Mutations in an antibody Fv directed at an IS3 family transposase

The site on this bacterial IS3 family transposase posed a problem of mixed chemistry. Its largely helical surface set leucines and aromatic rings among lysines, arginines and carboxylates, so a binder had to cover nonpolar patches without burying charges unpaired. All structures and effects on binding described here were computed, not measured.

Target sequence: MTPNILDQNFTTDQPNKIWVTDITYINTNEGWLYLAAIIDLYSRMVVGWSMSNSINKQLVIDALLMAVDRCKPVKNLVFHSDQGSQYTSKNYQFLLNTKSIISSMSHKGCCYDNAVSESFFSSLKRELLIDTSQHSAQQARTAIFEYIEIFYNKQRRHSTINYCIPEKFDSSFS

Starting Fv: VH: QVQLVQSGAEVKKPGASVKVSCKAFGYIFTFGSMHWVRQAPGQGLEWVGWINPNSGRTNYAQKFQGRVTMTRDTSISTAYMELSRLRSDDTAVYYCARTKEPGTMSYIWGQGTMVTVSS VL: DIQMTQSPSSVSASVGDRVTIACRASESIGNFLNWYQQRPGKAPQLLIYASEFLASGVPSRFSGSGSGTDFTLTINSLQPEDFATYYCQQAGTDPYTFGGGTKLEIK

Here is the predicted structure of the unmutated complex.
């Protein structure tokens, strides 16, 4: 069983020390579209994401591969998730171990790390420019991409990151 | 349309330097890493290094440490690879490559730049 | 540096055949193994990432498997466009080294 390292009062003062991840589902006129997101706890930047019509290991692995490629994290990054089967799979855990990423999984009631991902998904659903339930999966994917990369990462500020745009703030630690 | 366009072929003498450019079109240039890969005539692929276009961070294969410099100019969406103190065994096609679009696992490659080093 | 060994170095096959290409890493790379196809005079194209997942637009006749140190690429029912050189690449640790390649030729 993977421990909840965040309950050990991890704090972070730099990007790429703690990543949190979660999945949401989005209704489209073709059925559910699942969005996995990986969020840097310090900068609040969405550093990795992927979408699929199934919750499976590929969904979360694709998000992880995107995040690792973008950020090139150093060893001992803590990666925090819930205990869903896609995160406990051997394939996923093997990838984390190969990159020297420390896996952490929530217990019920760990509200601090959940709040970051919940806040992001809530903002996404409220602020999307289209009603995805009236649109195709492809249209929803395009809208979500534009929200994450054009709007949220570059333009939106979060109160906990001192009003920096997440992407620009993250790059200051290169 | 997403595309990487590289500078033209170069002929150099041993000891000289070469700088190859790779201009990105139709893509958020600062998204993801840009990789450089070379291929000597009749030989396999050899990874040279990567650059993060957003931060400018680089990592190079040890074989090229001290001779390669990767840079970028975000204002014109262009990455560069400079290789110094050229030898005849640096003769190769040099490619830039990156993911084609965010959220899909597909790569695009530049057309390649032939660098010929001859005495 | 992690050494990547491909076998065979070449293979002759006919349209419709099944071909398997092997790749071995000198130390464990987890699932961080990519496969590329390169046609003569062209840049390489990604076929398989993370050992088993097809890149976008790649036909289902291609499949990959393996983890740790031993990996395979399988091509079912070869098509004329599949005659090319195939490379594996480890992407677990810098430098992201390639195998020596396997040339697939028409018999």
């Amino acid at each position: 069983m993977t421990p909840n390292i965040l309950d050990q009062n991890f704090t972070t003062d730099q990007p790429n020390k703690i990543w949190v991840t979660d999945i949401t589902y989005i209704n489209t006129n073709e059925g559910w579209l699942y969005l996995a997101a990986i969020i840097d706890l310090y900068s609040r930047m969405v550093v990795g994401w992927s979408m699929s019509n199934s919750i499976n290991k590929q969904l979360v692995i694709d998000a992880l591969l995107m995040a690792v490629d973008r950020c090139k994290p150093v060893k001992n990054l803590v990666f925090h998730s819930d205990q869903g089967s896609q995160y406990t799979s051997k394939n996923y855990q093997f990838l984390l171990n190969t990159k020297s990423i420390i896996s952490s999984m929530s217990h019920k009631g760990c509200c601090y790390d959940n709040a970051v991902s919940e806040s992001f998904f809530s903002s996404l659903k409220r602020e999307l420019l289209i009603d995805t339930s009236q649109h195709s999966a492809q249209q929803a994917r395009t809208a979500i991409f534009e929200y994450i990369e054009i709007f949220y990462n570059k333009q939106r500020r979060h109160s906990t990151i001192n009003y920096c745009i997440p992407e620009k703030f993250d790059s200051s630690f290169s | 349309q997403v595309q990487l366009v590289q500078s033209g072929a170069e002929v150099k003498k041993p000891g000289a330097s070469v700088k190859v450019s790779c201009k990105a079109f139709g893509y958020i240039f600062t998204f993801g890493s840009m990789h450089w890969v070379r291929q000597a005539p009749g030989q396999g692929l050899e990874w040279v290094g990567w650059i993060n276009p957003n931060s400018g961070r680089t990592n190079y294969a040890q074989k090229f440490q001290g001779r390669v410099t990767m840079t970028r100019d975000t204002s014109i969406s262009t990455a560069y690879m400079e290789l110094s103190r050229l030898r005849s065994d640096d003769t190769a096609v040099y490619y830039c490559a990156r993911t084609k679009e965010p959220g899909t696992m597909s790569y695009i490659w530049g057309q390649g730049t032939m660098v010929t080093v001859s005495s | 540096d992690i050494q990547m060994t491909q076998s065979p170095s070449s293979v002759s096959a006919s349209v419709g055949d099944r071909v398997t290409i092997a790749c071995r890493a000198s130390e464990s790379i987890g699932n961080f193994l990519n496969w590329y196809q390169q046609r003569p005079g062209k840049a390489p194209q990604l076929l398989i990432y993370a050992s088993e997942f097809l890149a976008s637009g790649v036909p289902s006749r291609f499949s990959g498997s393996g983890s740790g140190t031993d990996f395979t690429l399988t091509i079912n029912s070869l098509q004329p466009e599949d005659f090319a050189t195939y490379y594996c690449q480890q992407a677990g640790t810098d430098p992201y080294t390639f195998g020596g390649g396997t040339k697939l030729e028409i018999k």

Residues were numbered sequentially along each chain, not by an antibody convention. H: and L: mark the binder's heavy and light chains, and unprefixed residues belong to the target. Each mutant was made from the working design, the best one up to that point.

The first mutant was H:S33→D/L:G30→D. In CDR-H1, H:S33 had formed hydrogen bonds with D69, while L:G30 in CDR-L1 had only grazed F94 and T98. Under these mutations, the predicted interface became weaker, and the starting design was retained. The mutant could not be placed reliably on the target, so its contacts were unknown. Repulsion between H:D33 and D69 was a plausible cause, although the two mutations were not tested apart.

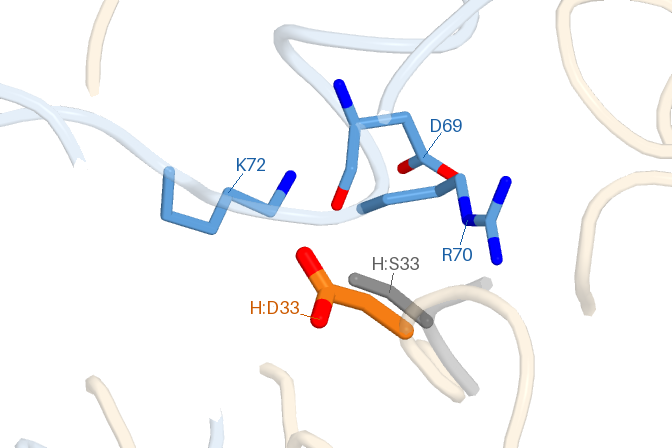
H:S33→D overlaid on the earlier design's pose near D69, R70 and K72, with the old side chain gray, the new one orange and target residues blue. In every panel, a dashed line is a polar contact in that particular model; the description keeps to bonds found in a majority of the models.

L:F32→L replaced a CDR-L1 ring that had rested against L65, L95, T98 and K99. The mutation greatly strengthened predicted binding and was carried forward. The leucine kept L95, T98 and K99 but gave up L65. Elsewhere, H:S33 gained a further hydrogen bond to D69, and L:N31 lost contact with L95. The smaller side chain may have fitted this helix better, letting the heavy chain settle against D69.

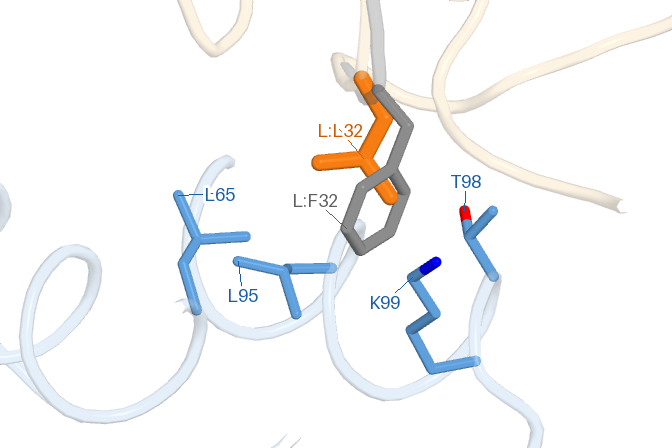
L:F32→L among L65, L95, T98 and K99.

H:W50→Y/L:I29→S altered a CDR-H2 tryptophan that had lain against K72 and a CDR-L1 isoleucine that had brushed T98. The pair was predicted to be a large setback and was dropped. Both new residues kept those contacts, but L:A91 lost its backbone hydrogen bond to K99, and L:N31 met F94. Tyrosine may have covered the lysine less fully, or serine may have deprived CDR-L1 of nonpolar support.

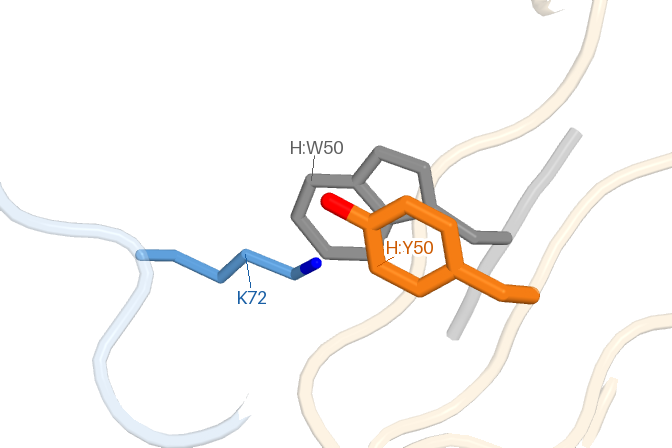
H:W50→Y beside K72.

L:N31→I changed a CDR-L1 asparagine that had sat against N91. Carrying this mutation, the binder was expected to attach more firmly, and it became the working design. The isoleucine retained N91 and also reached L95. Exchanging an amide for a branched hydrocarbon probably allowed that leucine to be covered without the cost of stripping water from a polar group.

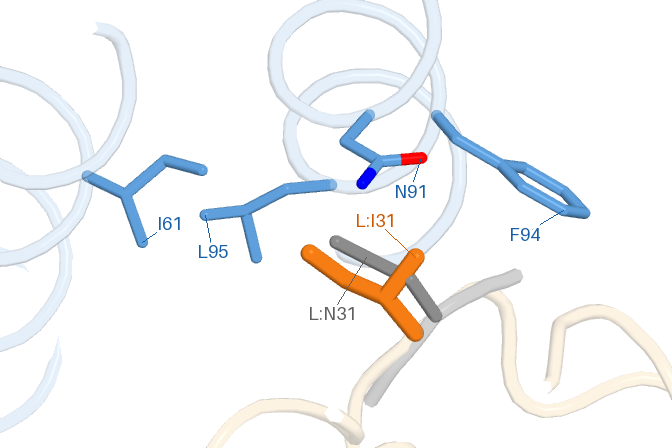
L:N31→I with I61, N91, F94 and L95.

L:F53→L removed a CDR-L2 ring that had spanned K57, Q58 and I61. When it was introduced, computed binding held about steady, and the phenylalanine was kept. Leucine still covered Q58 and I61, suggesting that the ring's additional reach to K57 contributed little.

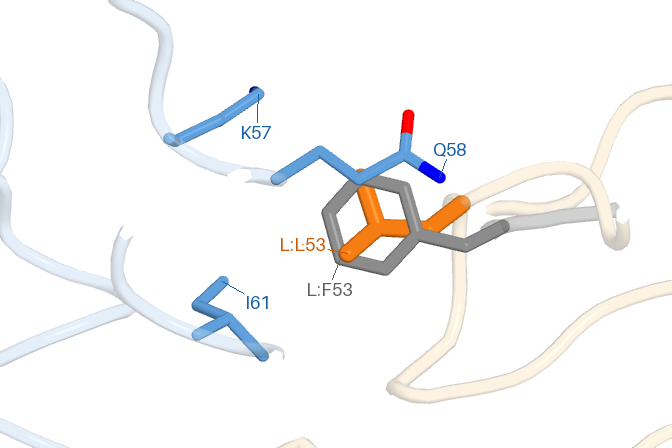
L:F53→L alongside K57, Q58 and I61.

H:W50→F/L:Y96→A replaced the tryptophan against K72 and a CDR-L3 tyrosine in light contact with K72 and K99. This mutant showed reduced binding in the model and was set aside. H:F50 still met K72, but L:A96 made no lasting contact, the binder shifted on the target, and H:S33 lost its added hydrogen bond to D69. Either large ring might have helped to seat the Fv, and their contributions could not be separated.

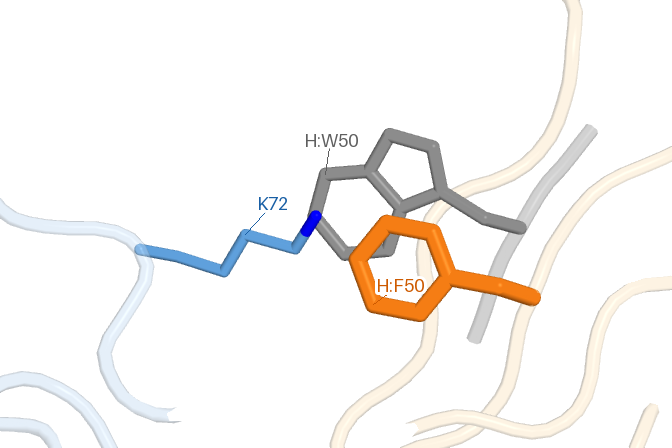
H:W50→F next to K72.

L:E52→Q/L:G92→Y affected CDR-L2 and CDR-L3. The glutamate had formed a salt bridge with K57 and a hydrogen bond with N91, and the glycine backbone had bonded to K99. Under these mutations, the modelled interface became much weaker, and neither was kept. L:Q52 only skimmed K57 and N91, whereas L:Y92 preserved the backbone bond and leaned on T98. L:I31 gained F94, but H:F31 left M66 and H:S33 lost hydrogen bonds to D69. The missing charge pair, displacement of the Fv by the bulky tyrosine, or both could have been responsible.

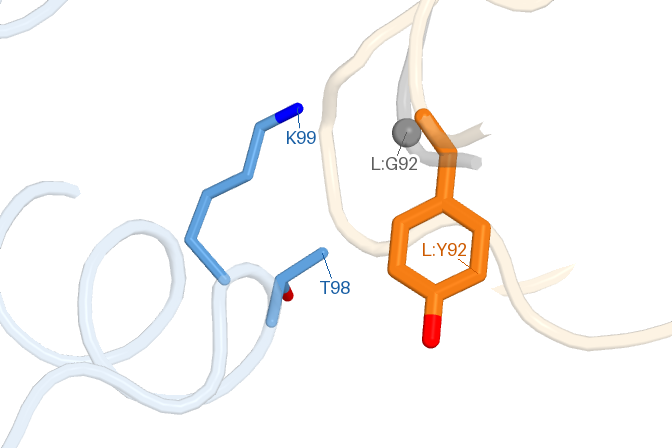
L:G92→Y with T98 and K99.

H:F31→L shortened a CDR-H1 side chain that had nestled against W49, M66 and E149. It left predicted binding essentially unchanged and was not adopted. Of those partners, the leucine retained only E149, and the contacts did not explain why the loss cost so little.

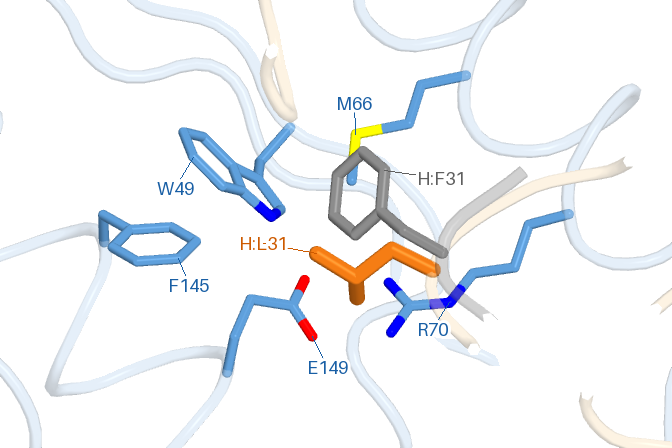
H:F31→L among W49, M66, R70, F145 and E149.

H:G32→H/H:S55→K enlarged a CDR-H1 glycine that had grazed D69 and a CDR-H2 serine with no consistent target partner. By prediction the pair was a setback, and the working design stood. The histidine remained marginal to D69, the lysine just reached D170 and S171, and H:F31 lost M66. The added bulk secured no firm interaction, and replacing the glycine may have disturbed CDR-H1.

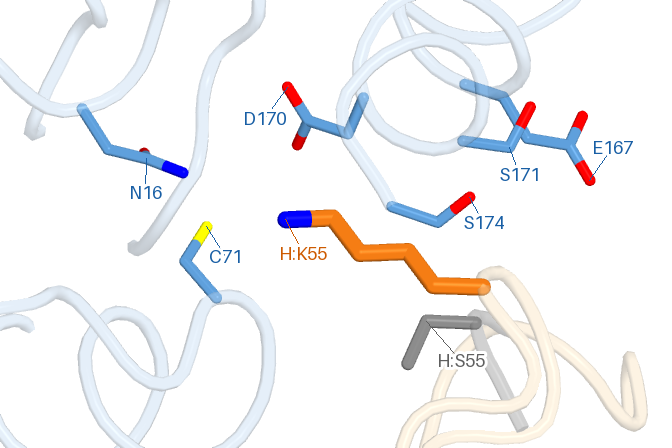
H:S55→K near E167, D170, S171 and S174.

H:T99→L/L:A91→T changed a CDR-H3 threonine that had no persistent target contact and a CDR-L3 alanine whose backbone had bonded to K99. Carrying both, the binder was predicted to hold the target more firmly, and both entered the working design. H:L99 lightly touched D69, and L:T91 kept the bond to K99. The H:F31 backbone gained a hydrogen bond to R70 and H:P102 reached E149, although H:S33 lost its added bond to D69. The benefit was perhaps indirect, arising from loop packing, and could not be assigned to either mutation alone.

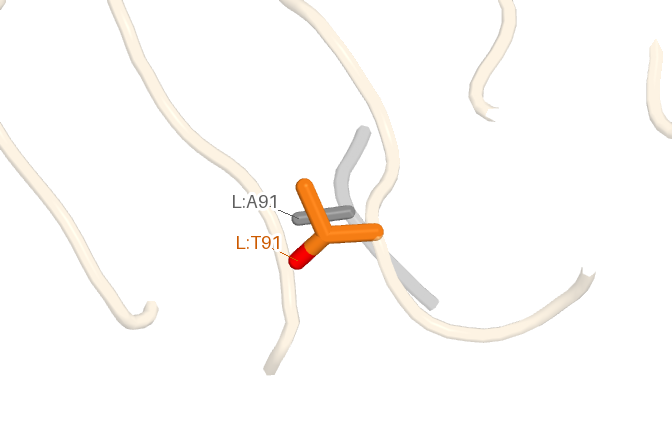
L:A91→T, with no target residue near enough to be drawn.

H:N54→Q/H:P102→W replaced a CDR-H2 asparagine at the fringe of S171 and a CDR-H3 proline seated against W49, F145 and E149. When the pair was introduced, modelled binding stayed about level, and neither was retained. The glutamine made fuller contact with S171, while the tryptophan kept F145 and exchanged W49 and E149 for Q138, R141 and T142. The surface gained may simply have offset the surface lost.

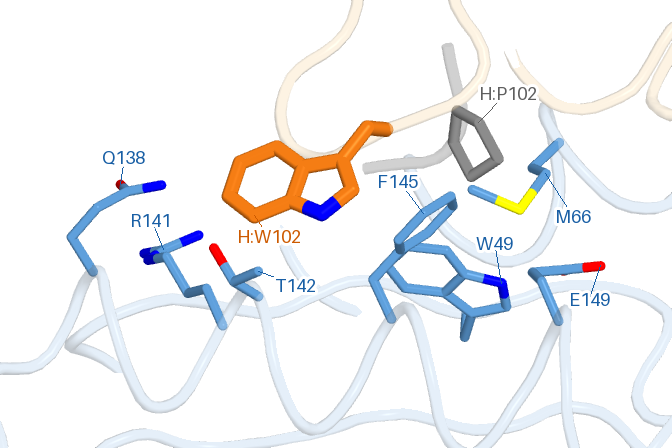
H:P102→W with W49, Q138, R141, T142, F145 and E149.

H:T30→L/L:Y49→A altered a CDR-H1 threonine that had skirted K154 and E167, together with a framework tyrosine that had hydrogen-bonded to Q58 and D62 and lain across D62 and L65. The mutant showed sharply reduced predicted binding and was discarded. Neither new residue engaged the target steadily. H:S33 regained its added bond to D69, but H:F31 lost its bond to R70, and H:R57 lost those to the C71 and K72 backbone. Removal of the tyrosine's ring and hydroxyl seemed the likelier cause, though it was not tested alone.

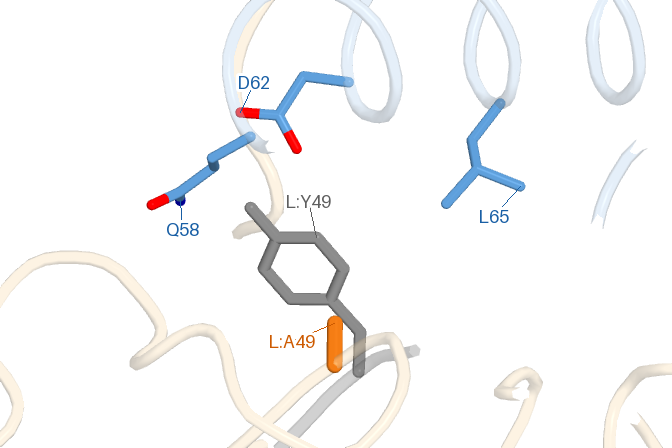
L:Y49→A facing Q58, D62 and L65.

H:M105→A/L:G92→A trimmed a CDR-H3 methionine that had brushed D62 and L65 and added a methyl group to the glycine bonded to K99. Under these mutations, the computed interface was neither appreciably stronger nor weaker, so the working design remained. H:A105 settled against L65, and L:A92 preserved the backbone bond. The hydrogen bonds from H:F31 to R70 and from H:R57 to K72 disappeared, as did the contact of H:P102 with E149. Closer packing at L65 may have compensated.

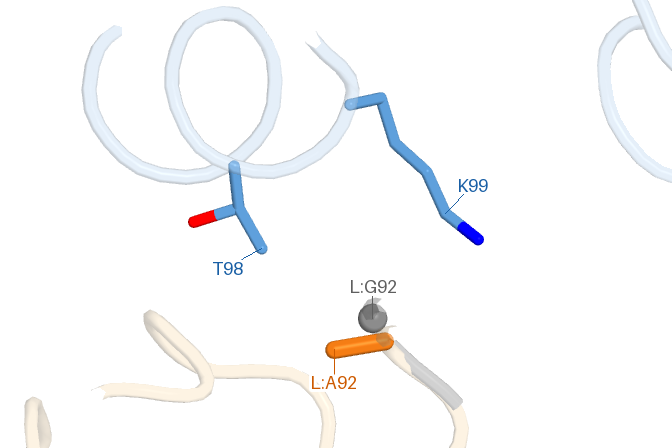
L:G92→A beside T98 and K99.

H:T30→R/L:F53→Y changed the threonine bordering K154 and E167 and the ring covering K57, Q58 and I61. The pair left expected binding much as it was and was not carried forward. The arginine lay near the similarly charged R157, and the tyrosine covered only Q58 and I61. H:F31 lost M66, H:R57 its bond to C71, and L:E52 its salt bridge with K57. These contacts did not account for the neutral result, which cautioned against treating that salt bridge as indispensable.

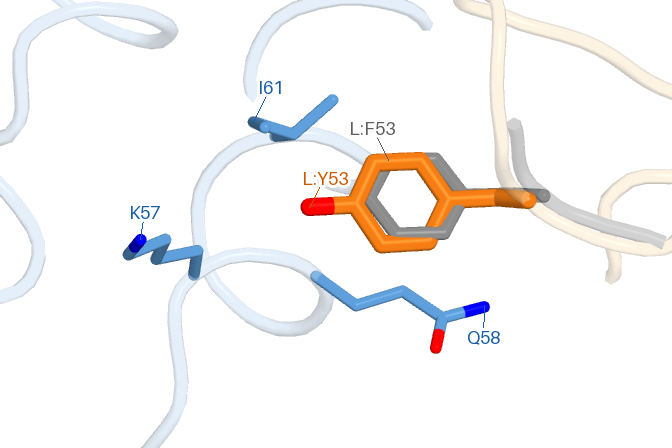
L:F53→Y with K57, Q58 and I61.

The best design overall carried H:T99→L/L:N31→I/L:F32→L/L:A91→T. Its interface was modelled with confidence, and it was predicted to bind far better than the starting Fv.

Final Fv: VH: QVQLVQSGAEVKKPGASVKVSCKAFGYIFTFGSMHWVRQAPGQGLEWVGWINPNSGRTNYAQKFQGRVTMTRDTSISTAYMELSRLRSDDTAVYYCARLKEPGTMSYIWGQGTMVTVSS VL: DIQMTQSPSSVSASVGDRVTIACRASESIGILLNWYQQRPGKAPQLLIYASEFLASGVPSRFSGSGSGTDFTLTINSLQPEDFATYYCQQTGTDPYTFGGGTKLEIK

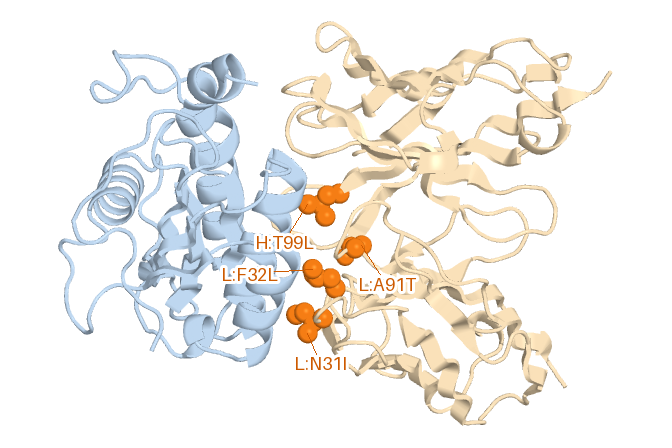
The whole final complex, with the target pale blue, the binder pale orange and side chains that differ from the start shown as orange spheres.

The predictions most clearly favored aliphatic side chains against the target helix bearing N91, L95, T98 and K99, where L:I31 and L:L32 each helped as a single mutation. H:L99 and L:T91 were favored as a pair. Polar contacts surrounded this packing: L:Y49 bonded to Q58 and D62, L:E52 to K57 and N91, and the backbones of L:T91 and L:G92 to K99. In the heavy chain, the small, neutral H:S33 bonded to D69, H:N52 and H:R57 engaged the backbone from R70 to K72, and H:W50 covered K72. The nonpolar contacts at H:F31 and L:F53 appeared less demanding, since leucine served about as well at either.

The predictions also argued against an acid facing D69, added bulk at H:G32, a smaller ring at H:W50, truncation of L:Y49 or L:Y96, a small polar residue at L:I29, neutralization of L:E52 and a large side chain at L:G92. Each of these cautions came from paired mutations and therefore remained an inference.